Student: What surface does this nanobody cover on its target, the Rho-binding antiterminator from Thiomicrorhabdus?

Target: MPISCHLYDQLEIAAMHKRKLKLVFKDPNHPFHNRIVSVQDLQTRNSQEYALTENGETIALEGLDRLETVS

Starting nanobody: QVQLVESGGGLVQPGGSLRLSCAASGSAFSLLAMGWYRQAPGKQRELVAHINSSGSTNYADSVKGRFTISRDNAKNTVYLQMNSLKPEDTAVYYCNEVIFTGNGIRGYGGGGYGSWGQGTQVTVSS

Predicted starting complex, target first:
Amino acid sequence: MPISCHLYDQLEIAAMHKRKLKLVFKDPNHPFHNRIVSVQDLQTRNSQEYALTENGETIALEGLDRLETVS
Amino acid sequence: QVQLVESGGGLVQPGGSLRLSCAASGSAFSLLAMGWYRQAPGKQRELVAHINSSGSTNYADSVKGRFTISRDNAKNTVYLQMNSLKPEDTAVYYCNEVIFTGNGIRGYGGGGYGSWGQGTQVTVSS
Repeated sequence: MPISCHLYDQLEIAAMHKRKLKLVFKDPNHPFHNRIVSVQDLQTRNSQEYALTENGETIALEGLDRLETVS
Repeated sequence: QVQLVESGGGLVQPGGSLRLSCAASGSAFSLLAMGWYRQAPGKQRELVAHINSSGSTNYADSVKGRFTISRDNAKNTVYLQMNSLKPEDTAVYYCNEVIFTGNGIRGYGGGGYGSWGQGTQVTVSS
């Protein structure tokens, strides 16, 4: 299920500004739940969204609940 | 779309070595995290090694120290050097993308299910 347009826009803006974000997933067992990442790129494939991190990981964004900025 | 062709398999004695190749076609190969999977008869396909787009690698415990994954982005190719082969390594080996999900690591399973190659058979037998 695709993420909301709002979350996608937030990810896109953070990637453009090279800001770190905390990923908060609905499932706390998601390996990237509460992880702070720098998103290098976003990809959409078959209406599903993926984030490419600075460390070269590809993360399915299905189940992303919210983003938290890192001050 | 990315198309994948595995090669380099064969029959080898225990303790032997093989080098597998995975030729990818299409654009954006250098951005993908790539992995080698294997499937023995009657078993589920399992990830044995992967390499991120940055070059960082990870291995299943069963192959750690014996297998080495590498990539050549100029040739759109991923390699698996397999040393000290054991009969338990007998399987069809496939390459594909690696995606981190809430349900674990998977190959490209949602879109492009036809993107799995035919694989390359590795048989380790005396």

Tutor: It covers strand residues Arg45, Tyr50, Leu52 and Gly56 to Ala60, plus neighboring loops that include His30, Phe32 and Asn55. Numbering is sequential along each chain, with no antibody scheme. All structures and binding effects here are predicted by computation, not measured.

Student: With the starting nanobody as parent, what does N52Y+E97W+T101V do?

Tutor: Binder Asn52 in CDR2 rests on target Gly56. In CDR3, Glu97 forms a salt bridge with target Arg45, and Thr101 lies against target Ala60. The variant comes out behind in the prediction, with no reliable placement on the target. Losing the charge pair may contribute, since tryptophan cannot replace it.

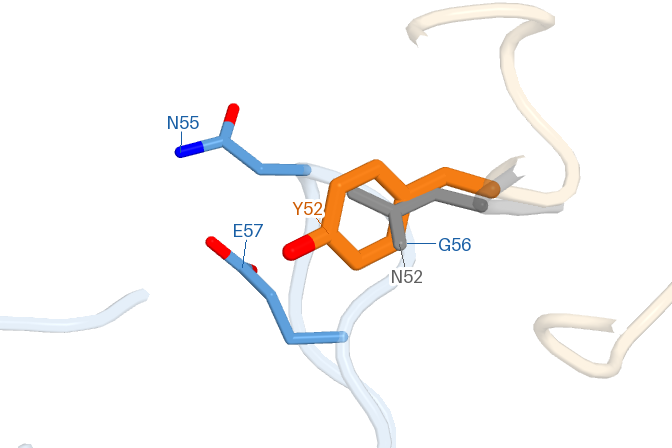
N52Y laid onto the parent's pose by target Asn55, Gly56 and Glu57, with the old side chain gray, the new one orange and target residues blue. Dashes in these pictures mark polar contacts in a single prediction; the discussion ignores those that don't recur across predictions.

Student: And N52S+G102Y+G110Y?

Tutor: Besides Asn52, this changes two CDR3 glycines: Gly102 grazes target Asp27, His30 and Pro31, while Gly110 has no steady partner. It is expected to be a weaker binder, and its position is uncertain. Two large rings may crowd or stiffen the loop.

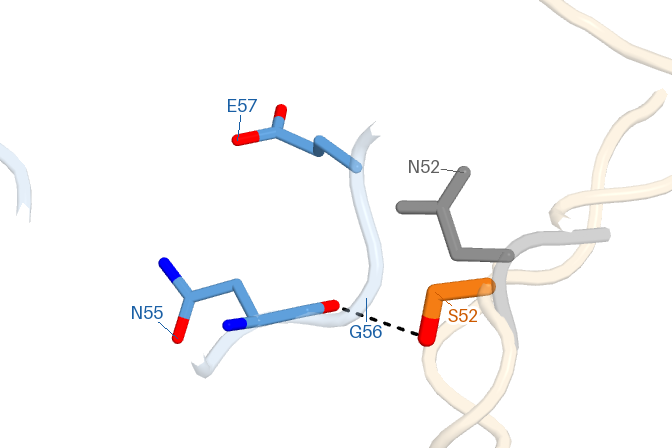
N52S beside target Asn55, Gly56 and Glu57.

Student: What about E97Q+I99Q+Y108E?

Tutor: Alongside Glu97's salt bridge, Ile99 packs against target Tyr50 and Thr58, and Tyr108 leans on target Arg45 and hydrogen-bonds to Asn46. The prediction puts this variant behind, without a dependable pose. Neutralizing Glu97 and making a hydrophobic contact polar could both be costly.

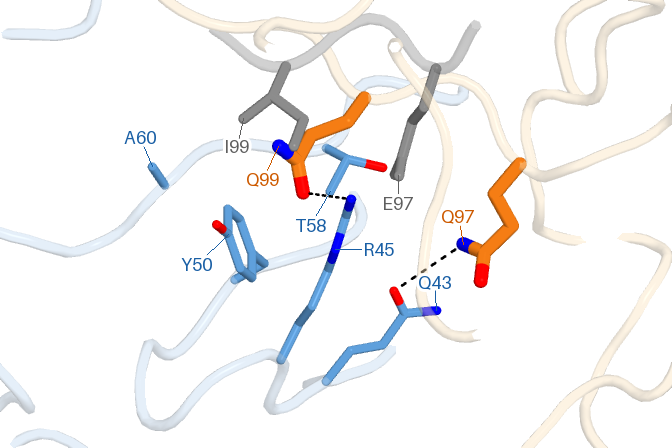
I99Q and E97Q with target Gln43, Arg45, Tyr50, Thr58 and Ala60.

Student: How does S53L+F100N+T101A fare?

Tutor: CDR2's Ser53 brushes target Gly56, and Thr101 meets target Ala60. Phe100 rests on target Phe32 and Glu57 while its backbone hydrogen-bonds to those of Thr58 and Ala60. A weaker binder is expected, with no clear docking position. Asparagine probably cannot replace the ring's broad packing surface.

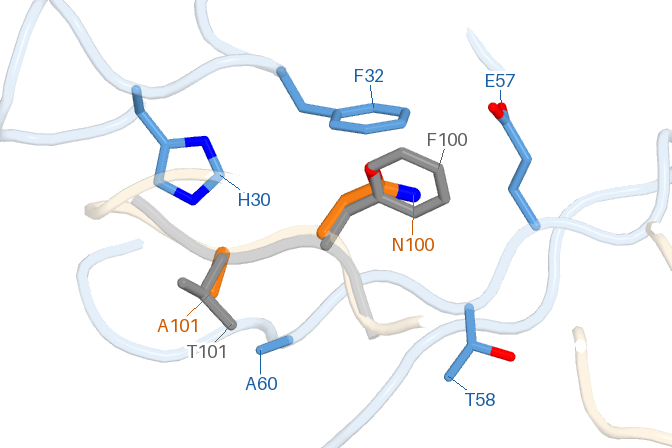
F100N and T101A with target His30, Phe32, Glu57, Thr58 and Ala60.

Student: What happens with N52I+V98I+R106P?

Tutor: Asn52 sits on target Gly56; in CDR3, Val98 skims target Thr58 and Arg106 hydrogen-bonds to target Tyr50. This comes out behind in the prediction and cannot be placed reliably. Proline cannot donate that bond and may bend the loop, though either isoleucine could share the blame.

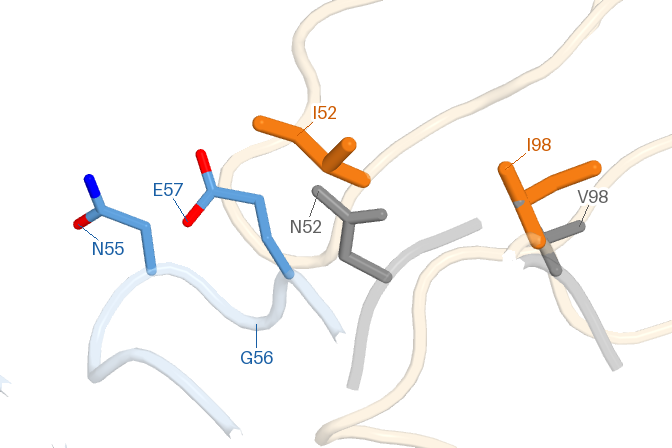
N52I and V98I, shown with target Asn55, Gly56 and Glu57.

Student: And G102A alone?

Tutor: Gly102 only grazes the target loop at Asp27, His30 and Pro31. The variant is expected to be a stronger binder and becomes the parent. Ala102 packs against Asp27 and His30, so its methyl group probably fills a small gap. Alanine may also steady CDR3, having less backbone freedom than glycine.

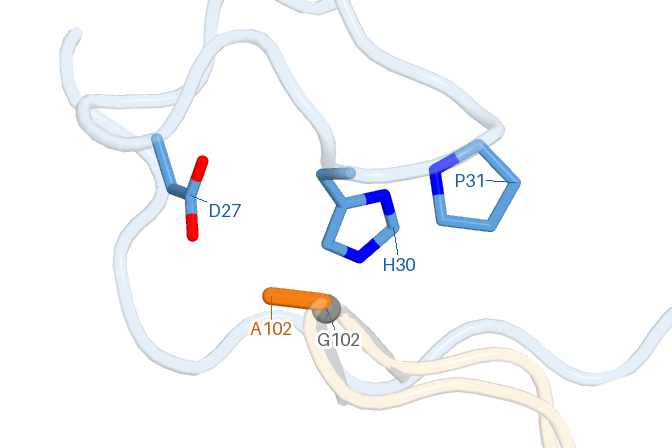
G102A beside target Asp27, His30 and Pro31.

Student: From that parent, what does N52D+V98D+F100S do?

Tutor: Asn52 and Val98 lie by target Gly56 and Thr58, and Phe100 now covers target Pro31 as well as Phe32 and Glu57. The variant falls far behind in the prediction, with no settled pose. The ring is gone, and two negative charges near target Glu57 may add repulsion.

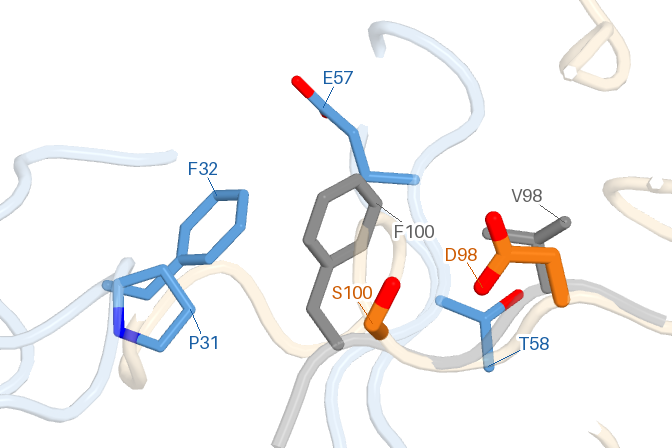
F100S and V98D laid onto the parent's pose by target Pro31, Phe32, Glu57 and Thr58.

Student: What about I99F+F100L+T101P?

Tutor: This stretch runs along the target strand, with Ile99 against Tyr50, Thr58 and Ala60, Phe100 paired to its backbone, and Thr101 on Ala60. A much weaker binder is expected, and its placement is unresolved. Hydrophobicity alone seems insufficient: the shapes change, and proline may distort the backbone pairing.

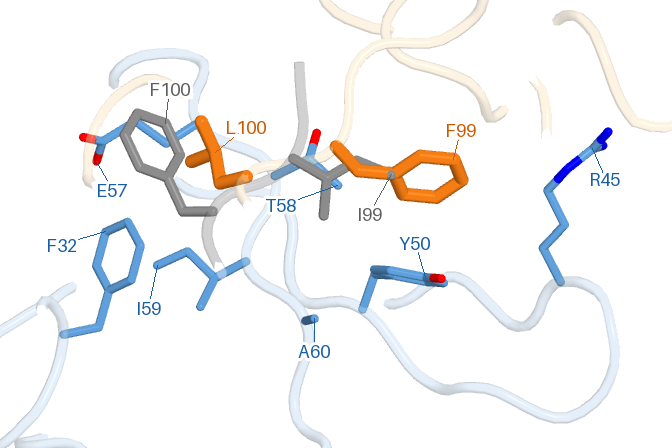
F100L and I99F with target Phe32, Arg45, Tyr50 and Glu57 to Ala60.

Student: And L32M+I99A+Y108G?

Tutor: CDR1's Leu32 brushes target Arg45, Tyr108 packs against it, and Ile99 covers target Tyr50, Thr58 and Ala60. The prediction leaves it far behind, with no trustworthy pose. Trimming two large side chains probably removes too much packing.

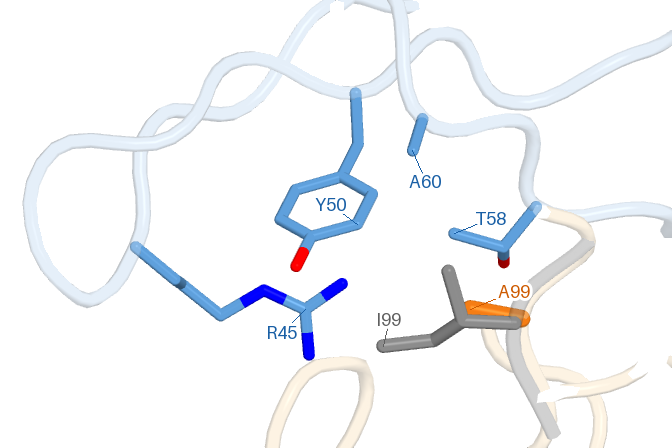
I99A with target Arg45, Tyr50, Thr58 and Ala60.

Student: How does L31V+N52I do?

Tutor: Leu31 in CDR1 lightly touches target Leu52, and Asn52 rests on target Gly56. It is expected to be a much weaker binder and finds no convincing position. Isoleucine may fit poorly by the target's polar turn, but its effect cannot be separated from valine's.

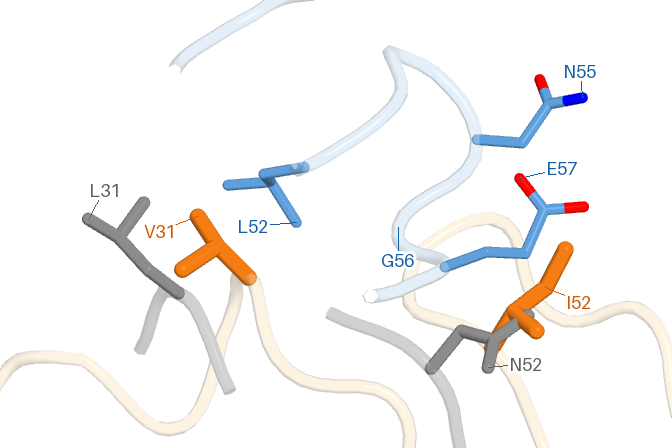
N52I and L31V with target Leu52, Asn55, Gly56 and Glu57.

Student: What about F100S+T101S?

Tutor: Phe100 covers target Pro31, Phe32 and Glu57, with Thr101 on target Ala60. This comes out far behind in the prediction, its pose undetermined. Serines can still make backbone hydrogen bonds, which suggests that the pairing needs side-chain packing to support it.

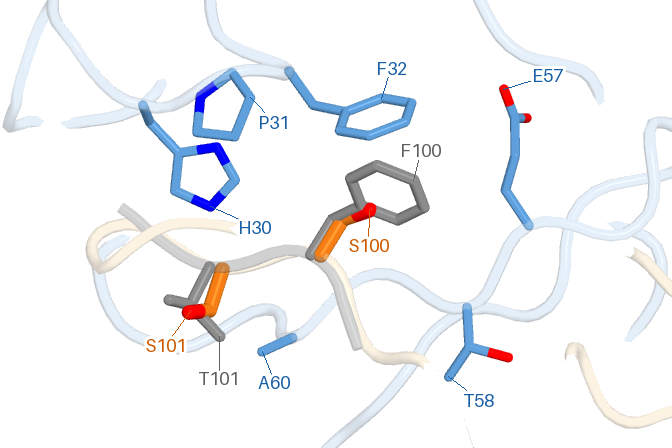
F100S and T101S with target His30, Pro31, Phe32, Glu57, Thr58 and Ala60.

Student: And T101L by itself?

Tutor: Thr101 packs against target Ala60. The variant is expected to be a much weaker binder, lacking a reliable pose, and one mutation is responsible. Leucine may be too long here, and it lacks threonine's hydroxyl and strand-favoring branch near the backbone.

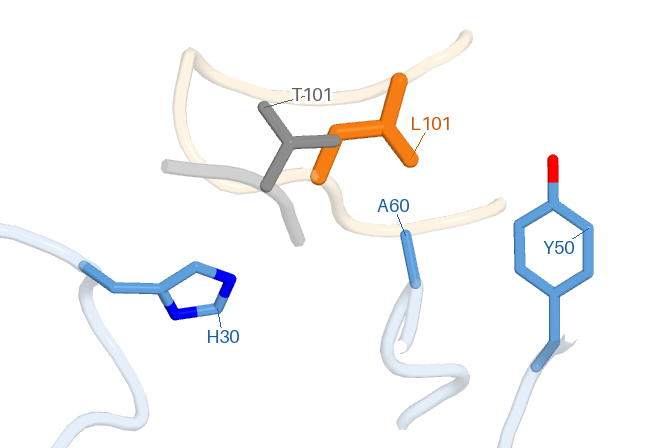
T101L with target His30, Tyr50 and Ala60.

Student: What does S53D do?

Tutor: Ser53 has only glancing contact with target Leu52 and Gly56. The prediction puts the variant far behind, with no clear placement. Such light contacts don't explain that, though a carboxylate may be hard to shelter from water beside a leucine.

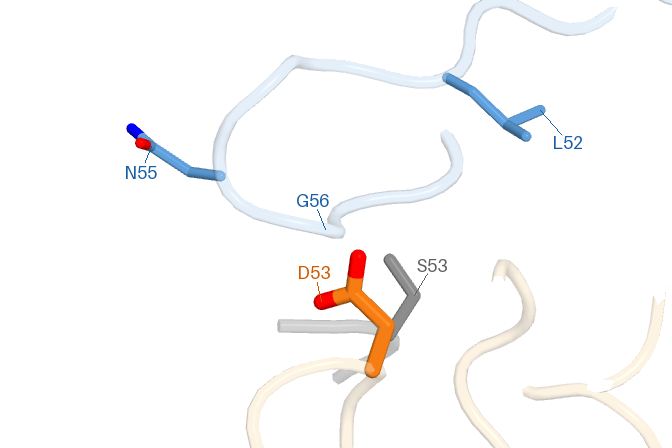
S53D with target Leu52, Asn55 and Gly56.

Student: How about L32Y+S54D+I99T?

Tutor: Leu32 skims target Arg45, CDR2's Ser54 hydrogen-bonds to the backbone of target Asn55, and Ile99 covers target Tyr50, Thr58 and Ala60. A much weaker binder is expected. Tyr32 hydrogen-bonds to target Gln43 and packs on it and Leu52. However, Asp54 merely rests on Asn55, Thr99 no longer reaches Ala60, and Tyr108 leaves Arg45. Those losses apparently outweigh the gains.

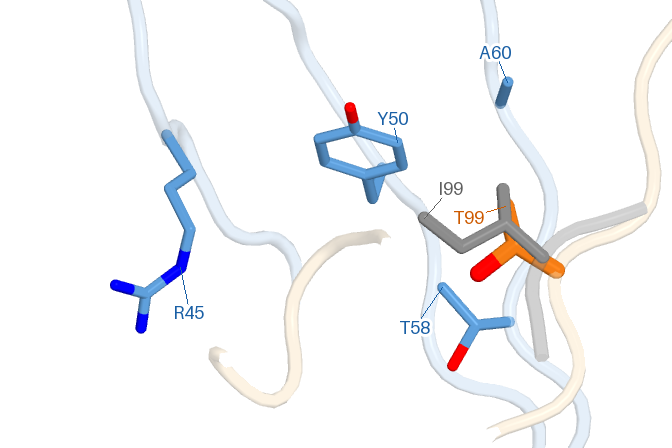
I99T with target Arg45, Tyr50, Thr58 and Ala60.

Student: And N52S+A102G+I105P?

Tutor: Asn52 rests on target Gly56, Ala102 on target Asp27 and His30, and CDR3's Ile105 has no steady partner. It comes out behind in the prediction. Ser52 keeps Gly56 and adds a hydrogen bond to target Asn55's backbone, Pro105 makes no lasting contact, and Gly102 only grazes its neighbors. Losing the methyl is a likely cost, given G102A's earlier result.

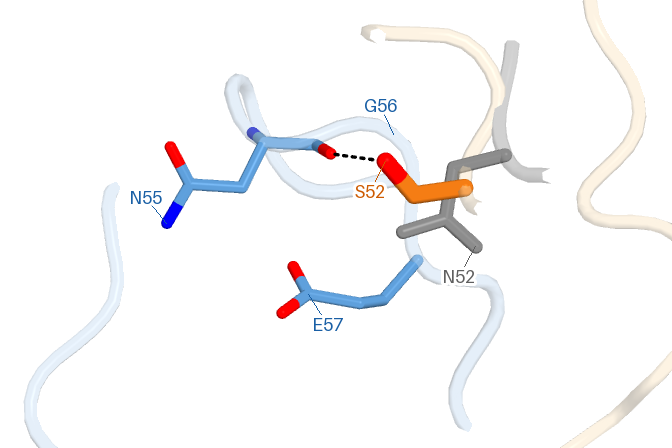
N52S near target Asn55, Gly56 and Glu57.

Student: What about A33Y+N52F+S53Y?

Tutor: All three sit by target Gly56, with CDR1's Ala33 also brushing target Thr58 and Ser53 brushing target Leu52. This is expected to be a much weaker binder, with no credible pose. Glycine lets a partner approach closely, so three rings probably don't fit.

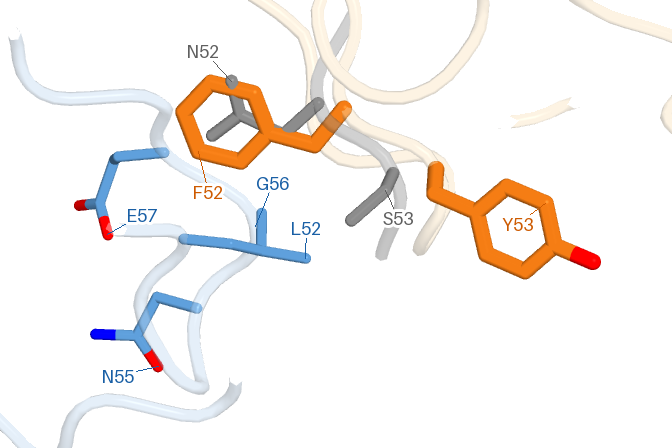
S53Y and N52F laid onto the parent's pose by target Leu52, Asn55, Gly56 and Glu57.

Student: How does L31N+N52T+Y108T fare?

Tutor: Leu31 skims target Leu52, Asn52 meets target Gly56, and Tyr108 leans on target Arg45. The variant lands far behind in the prediction. Asn31 still skims Leu52, Thr52 keeps Gly56 and hydrogen-bonds to target Asn55's backbone, and Thr108 loses steady contact. Lost packing might contribute, but the contacts don't clearly explain so large a drop.

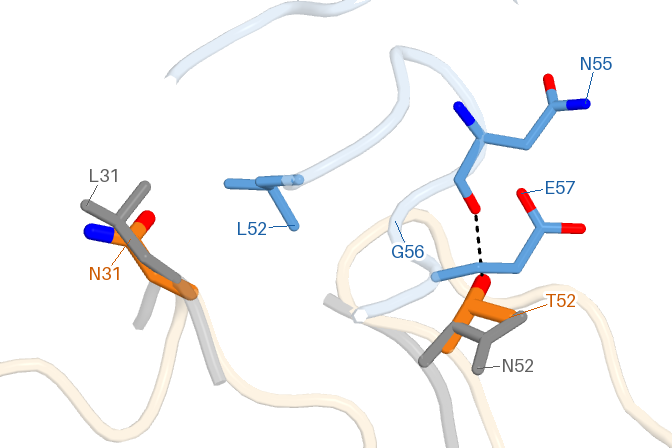
N52T and L31N with target Leu52, Asn55, Gly56 and Glu57.

Student: And F100Y+Y108P?

Tutor: Phe100 covers target Pro31, Phe32 and Glu57, and Tyr108 rests on target Arg45. This comes out ahead in the prediction and becomes the parent. Tyr100 keeps the same packing and backbone bonds, while Pro108 has no steady partner, so Tyr108's contact is dispensable here. Proline might help shape the loop, but neither mutation is isolated.

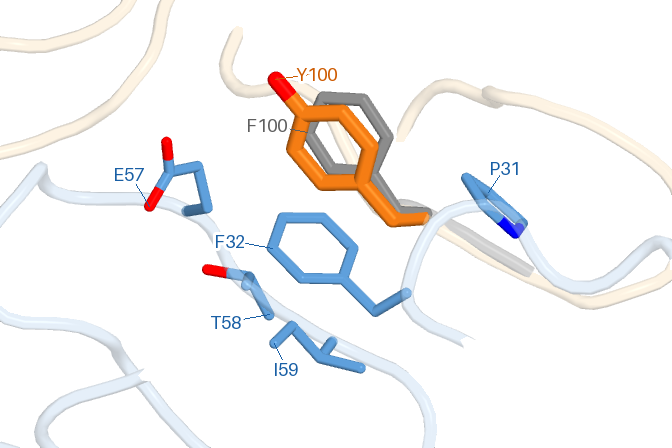
F100Y with target Pro31, Phe32, Glu57, Thr58 and Ile59.

Student: What does S54G+Y100F+G114A do?

Tutor: In this parent, Ser54 just brushes target Asn55, Tyr100 covers target Pro31, Phe32 and Glu57, and CDR3's Gly114 has no steady partner. The variant is expected to be a stronger binder and is kept. Phe100 retains the ring's contacts, Gly54 still brushes Asn55, and Ala114 stays clear, while binder Ala33 gains packing on target Glu57. Glycine may let CDR2 settle differently, though no mutation can claim sole credit.

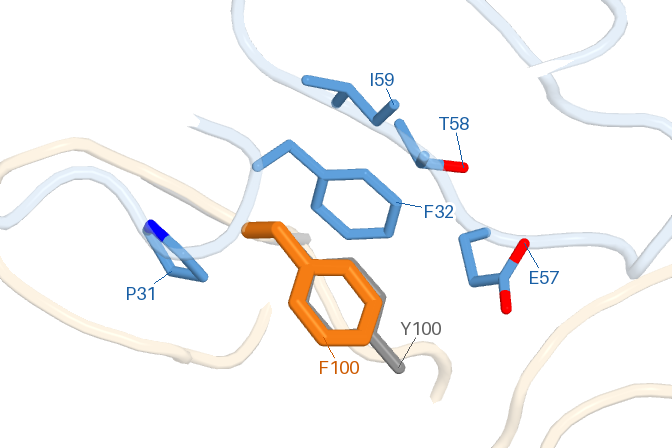
Y100F with target Pro31, Phe32, Glu57, Thr58 and Ile59.

Student: Which design is best overall?

Tutor: That last one, S54G+G102A+Y108P+G114A relative to the start. It is expected to be a much stronger binder than the starting nanobody, and its modelled interface is confident.

Final nanobody: QVQLVESGGGLVQPGGSLRLSCAASGSAFSLLAMGWYRQAPGKQRELVAHINSGGSTNYADSVKGRFTISRDNAKNTVYLQMNSLKPEDTAVYYCNEVIFTANGIRGPGGGGYASWGQGTQVTVSS

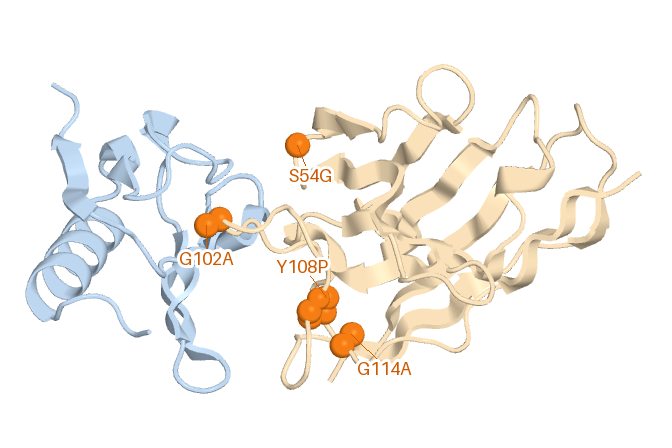
The final complex, with the target pale blue, the binder pale orange and side chains that differ from the start as orange spheres.

Student: So what does this target want from a binder?

Tutor: The predictions favor a CDR3 that pairs with the target backbone at Thr58 and Ala60. It carries hydrophobic Ile99 against target Tyr50 and Thr58, phenylalanine or tyrosine at 100 over target Pro31, Phe32 and Glu57, compact Thr101 on Ala60, and small Ala102 by His30. Binder Glu97 supplies the negative charge for target Arg45, although it is never changed alone.

Around target Asn55 to Glu57, they favor small or polar side chains: binder Ala33 and Ser53 make backbone hydrogen bonds, and Asn52 hydrogen-bonds to Glu57. The clearest things to avoid are leucine at binder position 101 and aspartate at 53. Combined mutations also argue against losing the ring at 100, shrinking Ile99, or adding bulk beside target Gly56.